User: The target is a nitroreductase from Mycobacteriaceae, possibly a single domain of it: MLTDTPLIRGVVRRFNKHALNPAMMHLAGRRHWYAAVMRHTGRRSGRHYATPVVADRVANGFIVPLPYGTDVDWLRNVQASGAAAVSVGGHTYDVVEPEIIDAATAGPQLSPRRRRVFQAFGIKRFVKLKMDRS

The starting binder is a nanobody: QVQLVESGGALVQPGGSLRLSCAASGFTVSTSEMRWYRQAPGKEREWVATIHRVGSAAAYEDSVKGRFTISRDDARNTVYLQMNSLKPEDTAVYYCAKNLNDDWVPNPKLSWGQGTQVTVSS

Predicted structure:
């Protein structure tokens, strides 16, 4: 019920925008919120790039929230190649098969706490990436 | 010990097709990031395509996307570049390269083959 009031929704939207970029990590004092790095291959140069992301470990990979929608360069690169890496906790994991999923699909795979956080921030879209065991 | 030998370069007509091969020794292509580059006369060597060590995942430079396909045959330890709808601007020496670093470092150090000449001319 609290997430439906205009004031709470407004606060959640503002926090959502800032909590999912590097500057907001310092403001919120929660570095682990952006502790992951998406590594992807650029479409023009073949250079590898590193983009800070929120990444939640799930059974067979990672779920990454998309607060700015699906029209962002890192996601275009990952979808174009079908491969990326997620660096988190001092480890780097090769990931494949990016799949855009909605909150109804992502929620059951997330811990209850993480699900509530993403719901409170109004996150509608996620990308799921499967960990390559090869 | 890393060795890369390109072959298959030829003179072809515009609109034609050609398949380049890159035979690798001293390492396994299935666990490596492999790349094709090209260098036209008077120009800098430029990236063409990358095949990642995971599956069939591949990235392409914008001007070749849809026309070129990078692939590999793990049993033969060979990387291919299938080039379709060739244009005169595709004329270059084509080089196979292996990423010598971590697969995802921004500017990896590369081991190069000697190259194979592709000429697209009327």
């Amino acid at each position: 019920m609290l997430t439906d009031t205009p004031l709470i929704r407004g606060v959640v939207r503002r926090f959502n925008k800032h909590a999912l970029n590097p500057a907001m990590m310092h403001l919120a004092g929660r570095r682990h919120w952006y502790a992951a790095v998406m590594r992807h291959t650029g479409r023009r140069s073949g250079r590898h790039y590193a983009t800070p992301v929120v990444a939640d470990r799930v059974a067979n990979g990672f779920i990454v929230p998309l607060p700015y929608g699906t029209d962002v360069d890192w996601l275009r690169n990952v979808q174009a190649s079908g491969a990326a890496a997620v660096s988190v906790g001092g480890h780097t994991y090769d990931v494949v098969e990016p799949e855009i999923i909605d909150a109804a699909t992502a929620g059951p795979q997330l811990s209850p706490r993480r699900r509530r956080v993403f719901q409170a921030f109004g996150i509608k879209r996620f990308v799921k990436l499967k960990m390559d065991r090869s | 010990q890393v060795q890369l030998v390109e072959s298959g370069g030829a003179l072809v007509q515009p609109g034609g097709s050609l398949r380049l091969s890159c035979a690798a020794s001293g390492f396994t292509v299935s666990t490596s990031e492999m790349r094709w580059y090209r260098q036209a006369p008077g120009k800098e060597r430029e990236w063409v395509a990358t095949i990642h060590r995971v599956g069939s995942a591949a990235a392409y430079e914008d001007s070749v996307k849809g026309r070129f396909t990078i692939s590999r045959d793990d049993a033969r330890n060979t990387v291919y570049l299938q080039m379709n709808s060739l244009k005169p601007e595709d004329t270059a020496v084509y080089y196979c390269a292996k990423n010598l670093n971590d697969d995802w470092v921004p500017n990896p150090k590369l081991s190069w083959g000697q190259g194979t000449q592709v000429t697209v001319s009327s």

Where do they meet?

Reply: The site covers target strands and a loop from R39 to A50, the A80–A85 stretch, and D94, V96 and D132. All structures and binding outcomes here are computed, not measured. Numbering runs sequentially along each chain, without an antibody scheme.

User: How does the binder replacement A58→G change affinity?

Reply: Predicted affinity is about unchanged, so the start remains the reference, the best design so far. This CDR2 position loses its backbone hydrogen bond to target S81, suggesting that the bond contributes little.

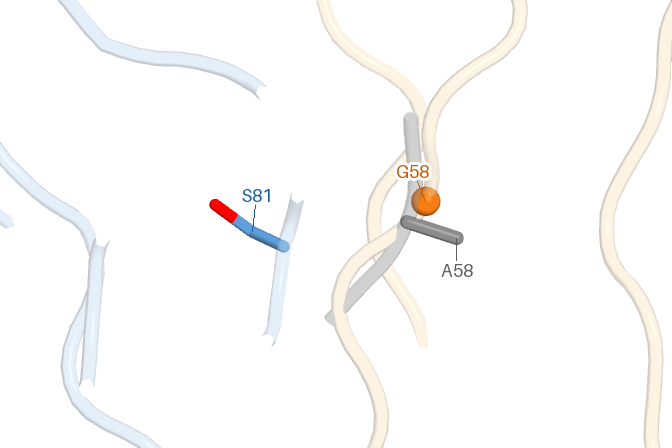
A58→G beside target S81, with the old side chain gray, the new orange and target residues blue. In every panel, a dashed line is a polar contact in that particular model; the text goes by what most predictions agree on, which may be fewer bonds.

User: With A58→T/A59→L/W104→D, is the complex more or less stable?

Reply: Far less stable, in the prediction, with no reliable pose. In the reference, binder A58 and A59 meet target S81 and T41, while W104 in CDR3 lies against target R39, H40, H48, A84 and A85 and hydrogen-bonds to D94. Losing that broad ring is a plausible cause, though not an isolated one.

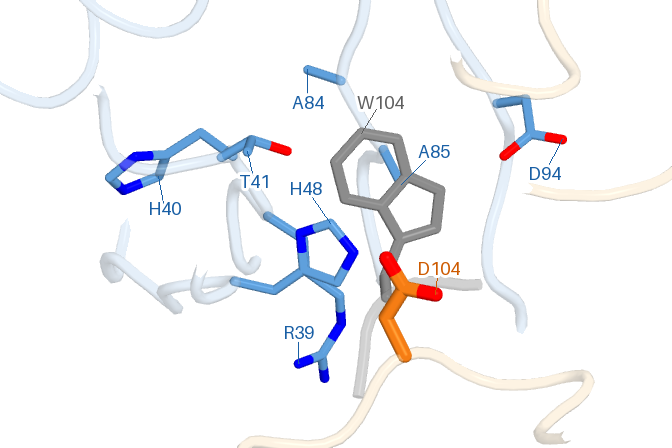
W104→D laid onto the reference pose, near target R39, H48 and D94.

User: How does binding shift with R53→E?

Reply: It is predicted to weaken greatly, leaving no dependable pose. Binder R53 in CDR2 forms a salt bridge with target D94, so glutamate probably turns attraction into repulsion.

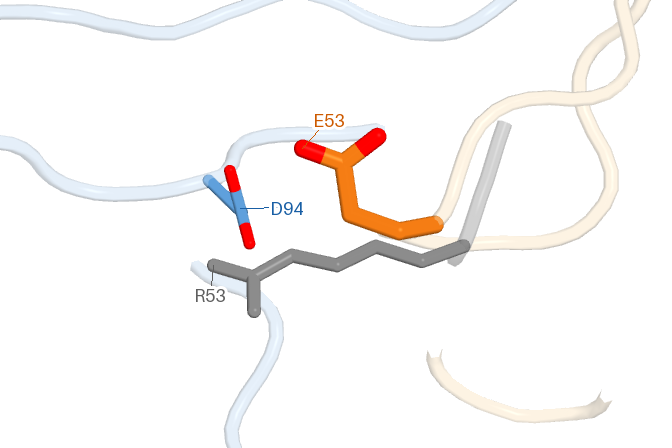
R53→E laid onto the reference pose, beside target D94.

User: Does A58→N/P106→Q make the association less stable?

Reply: Yes, modelled stability falls. Both positions keep their backbone hydrogen bonds, to target S81 and H48 respectively, so the contacts do not explain the drop.

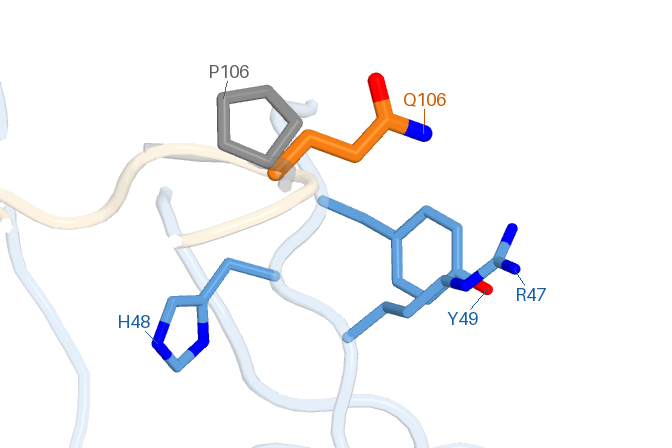
P106→Q beside target R47, H48 and Y49.

User: What does W104→R/P106→S do to affinity?

Reply: Predicted affinity drops sharply, and the mutant cannot be placed reliably. Both CDR3 positions meet target H48 in the reference. Arginine may be a poor substitute for a ring beside positively charged target R39, but serine could contribute too.

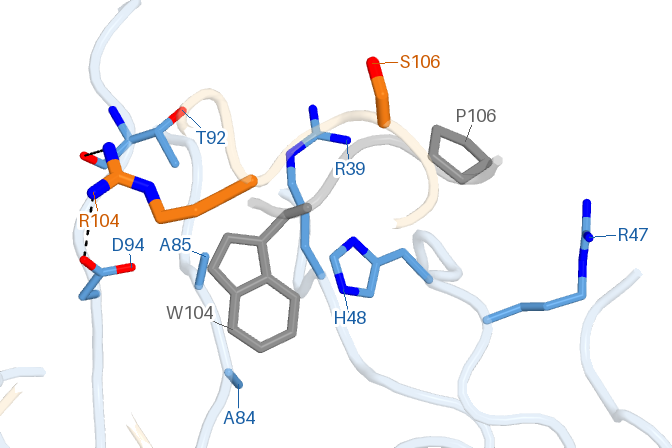
W104→R/P106→S near target R39, H48 and D94.

User: Is the complex more or less stable with H52→F/V105→D/P108→E?

Reply: It is predicted to be more stable, and this mutant becomes the reference. In CDR2, F52 gives up histidine's hydrogen bond to target T41 but rests against T41, S81 and A83. In CDR3, D105 only grazes target H48, as valine does, while E108 gains contact with target R47 and a hydrogen bond to the H48 backbone. Aromatic packing and an acid near arginine may both help, despite lost contacts at binder A57 and A58.

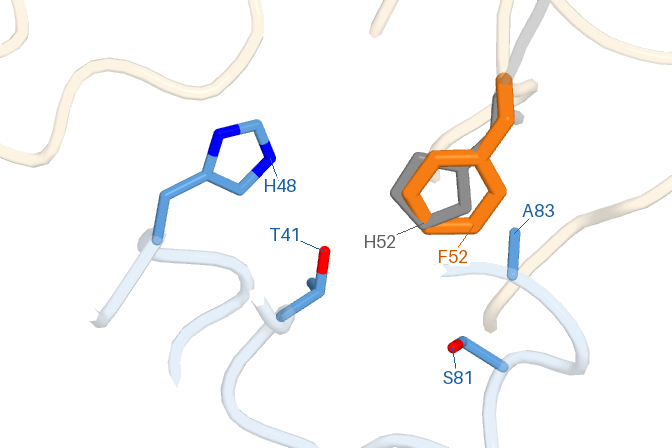
H52→F among target T41, H48, S81 and A83.

User: How does binding respond to R53→E/V54→H/A57→L?

Reply: Computed binding is much weaker, with no trustworthy pose. In the reference, binder V54 sits against target D94, V96 and D132, while binder A57 makes only glancing contact. R53→E, already damaging alone, may be explanation enough.

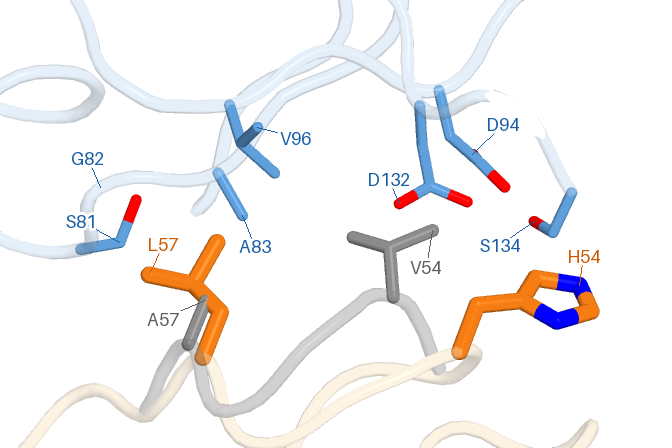
V54→H/A57→L laid onto the reference pose, near target A83, D94, V96 and D132.

User: Does A57→H destabilize the association?

Reply: No, predicted stability is about the same, and the reference stays. Histidine settles against target G82, A83 and V96, whereas alanine just brushes the surface, so extra contact here appears to add little.

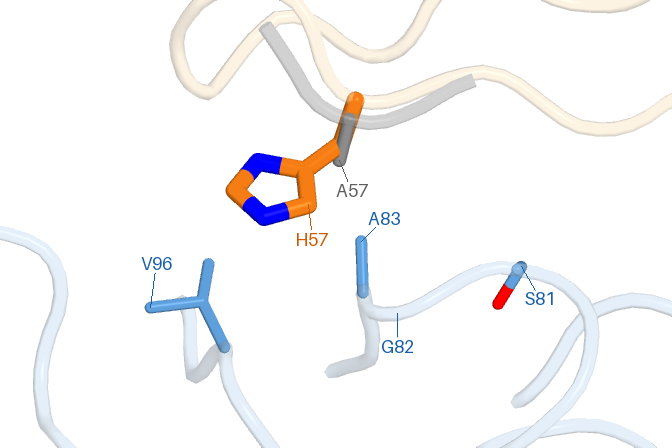
A57→H beside target S81, G82, A83 and V96.

User: How does E33→D change affinity?

Reply: It lowers predicted affinity greatly. Binder E33 in CDR1 hydrogen-bonds to target H48, while aspartate makes no lasting contact. The charge is the same, so the shorter reach is probably responsible.

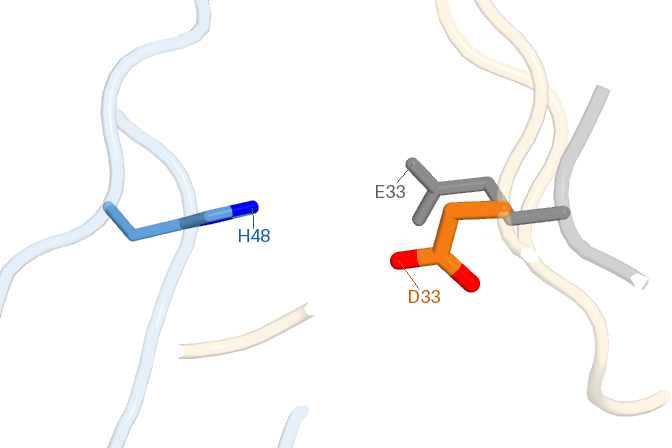
E33→D beside target H48.

User: With P106→T, is the complex more or less stable?

Reply: More stable, by prediction, and the replacement joins the reference. Proline only skims target R39 and H48–A50, whereas threonine nestles against target Y49. A less constrained CDR3 backbone may allow the closer fit.

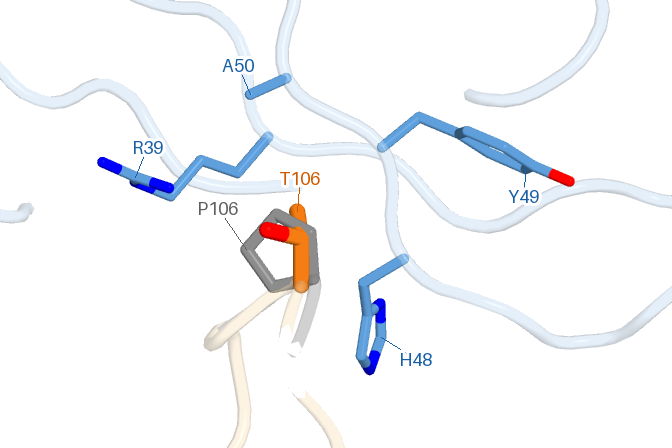
P106→T near target R39, H48, Y49 and A50.

User: How does binding shift with E33→R?

Reply: It is expected to weaken sharply. Arginine loses the hydrogen bond to target H48, and binder E108 loses its bond to that residue's backbone. Together with the aspartate result, this suggests that both length and charge matter.

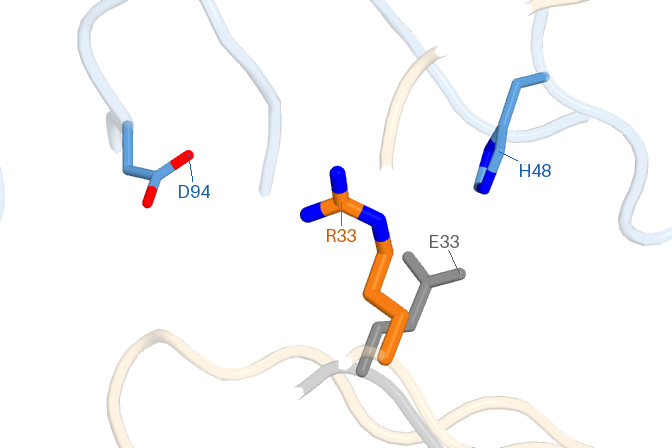
E33→R with target H48 and D94.

User: Does A59→T/W104→L make the association less stable?

Reply: Yes, far less stable in the model, with no convincing pose. Binder A59 rests on target S81 in the reference. Leucine keeps position 104 hydrophobic but lacks tryptophan's flat ring and its hydrogen-bond donor for target D94, a likely but unproven cause.

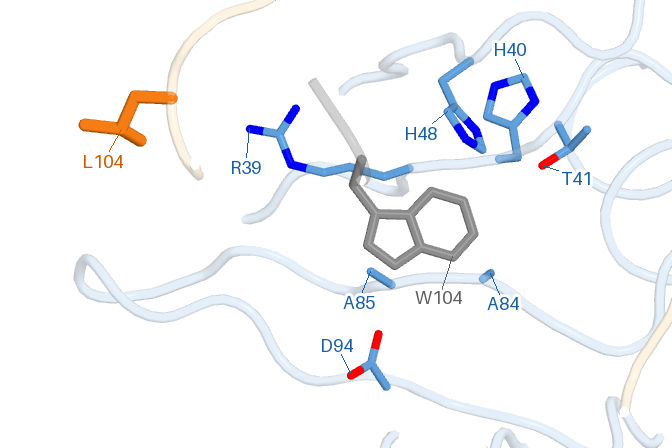
W104→L laid onto the reference pose, near target R39, A85 and D94.

User: What does R35→L/A57→V/D103→K do to affinity?

Reply: Computed affinity falls steeply, and the pose is uncertain. Binder R35 and the D103 backbone both hydrogen-bond to target H48 in the reference, while binder A57 is peripheral. Leucine cannot make arginine's bond, though the three effects cannot be separated.

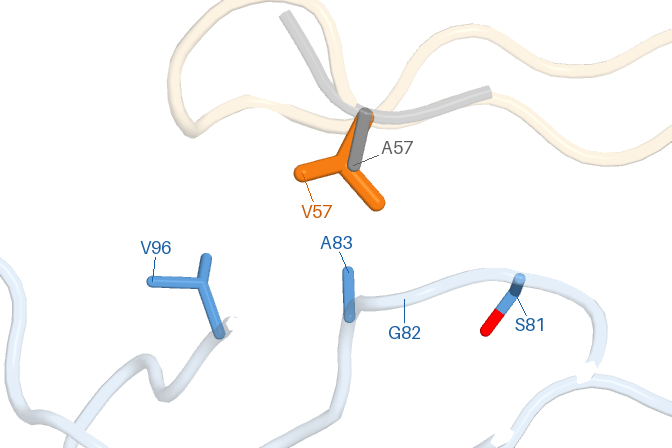
A57→V laid onto the reference pose, near target S81, G82, A83 and V96.

User: Is the complex more or less stable with F52→Y/W104→D?

Reply: It is predicted to be much less stable, without a reliable pose. Tyrosine adds a hydroxyl to the ring facing target T41, S81 and A83. Aspartate removes tryptophan's packing and puts an acid near target D94, which seems the likelier problem.

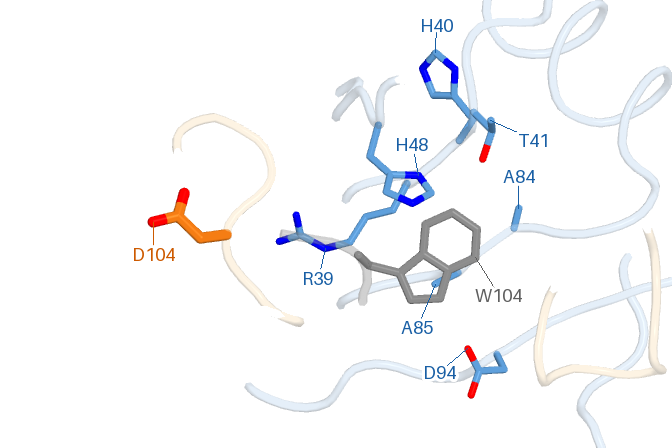
W104→D laid onto the reference pose, near target R39, A85 and D94.

User: How does binding respond to R53→H/D102→P?

Reply: Predicted binding strengthens, making this mutant the reference. Binder H53 hydrogen-bonds to target D94 in place of the salt bridge. Position 102 has no lasting target contact either way, but proline may reshape CDR3: binder D105 and E108 gain hydrogen bonds to target H48, while binder D103 and W104 let go of it. Either replacement could be responsible.

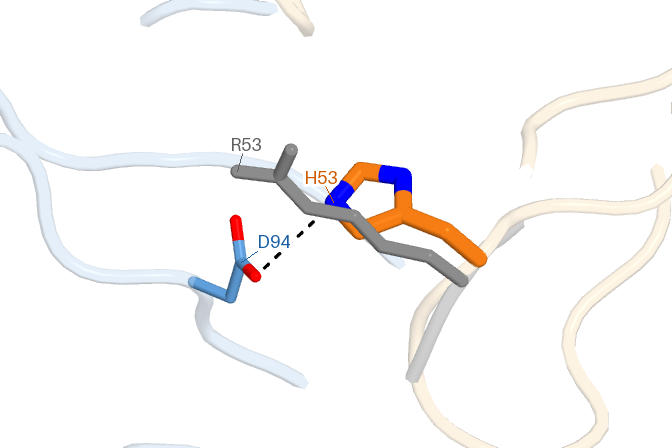
R53→H beside target D94.

User: Does H53→Y/V54→R/W104→Q destabilize the association?

Reply: Yes, modelled stability falls greatly, and the pose shifts. Binder Y53 and R54 bond to target D94 through their backbones, but binder Q104 keeps none of tryptophan's contacts. The new CDR2 contacts apparently cannot compensate.

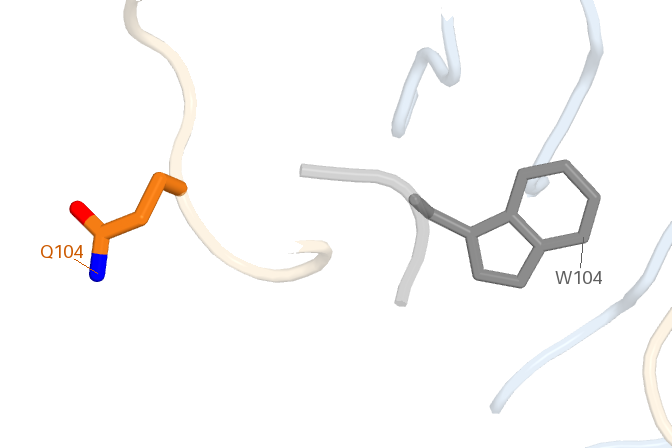
W104→Q, with the old binder laid onto the new pose.

User: How does N99→D/W104→L change affinity?

Reply: Predicted affinity is far lower, and the pose is different. In the reference, binder N99 scarcely reaches target H48; now both new residues engage target R113, outside the original site. Losing tryptophan may remove the anchor, though the added acid could also matter.

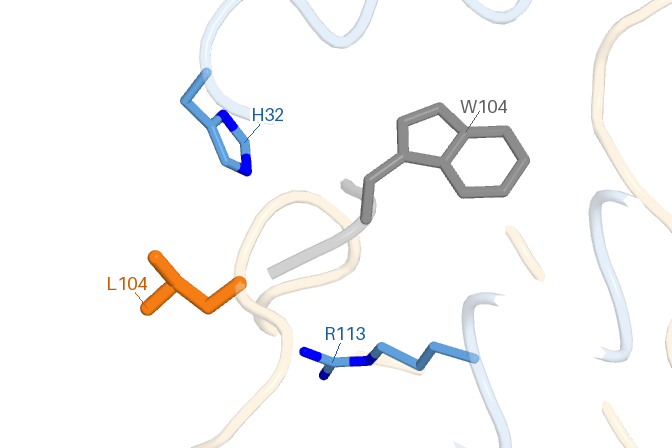
W104→L near target H32 and R113, with the old binder laid onto the new pose.

User: Which design is best overall?

Reply: The one carrying H52→F/R53→H/D102→P/V105→D/P106→T/P108→E, predicted to bind far better than the start, with a confidently modelled interface: QVQLVESGGALVQPGGSLRLSCAASGFTVSTSEMRWYRQAPGKEREWVATIFHVGSAAAYEDSVKGRFTISRDDARNTVYLQMNSLKPEDTAVYYCAKNLNPDWDTNEKLSWGQGTQVTVSS

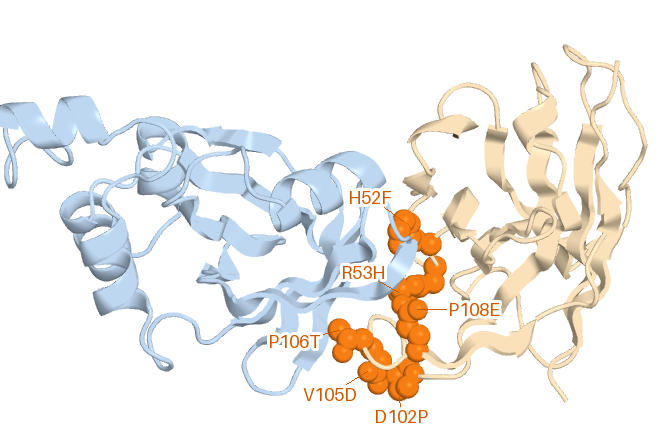
The final complex, target pale blue and binder pale orange, with changed side chains as orange spheres.

User: What does this target want from a binder?

Reply: The predictions favor hydrogen-bond partners around target H48: glutamate at binder position 33, supported by R35, E108 and the D105 backbone. They favor tryptophan at binder 104, spanning the target strands and bonding to D94, and a donor such as histidine or arginine at binder 53. Packing comes from the binder's aromatic F52 and framework W47, the latter against target R43–G46, and from the smaller binder residues V54, A59 and T106.

They argue against an acid at binder 53 and against shortening or reversing the charge of binder E33. Every mutant lacking binder W104 also fares far worse, although that residue is never replaced alone.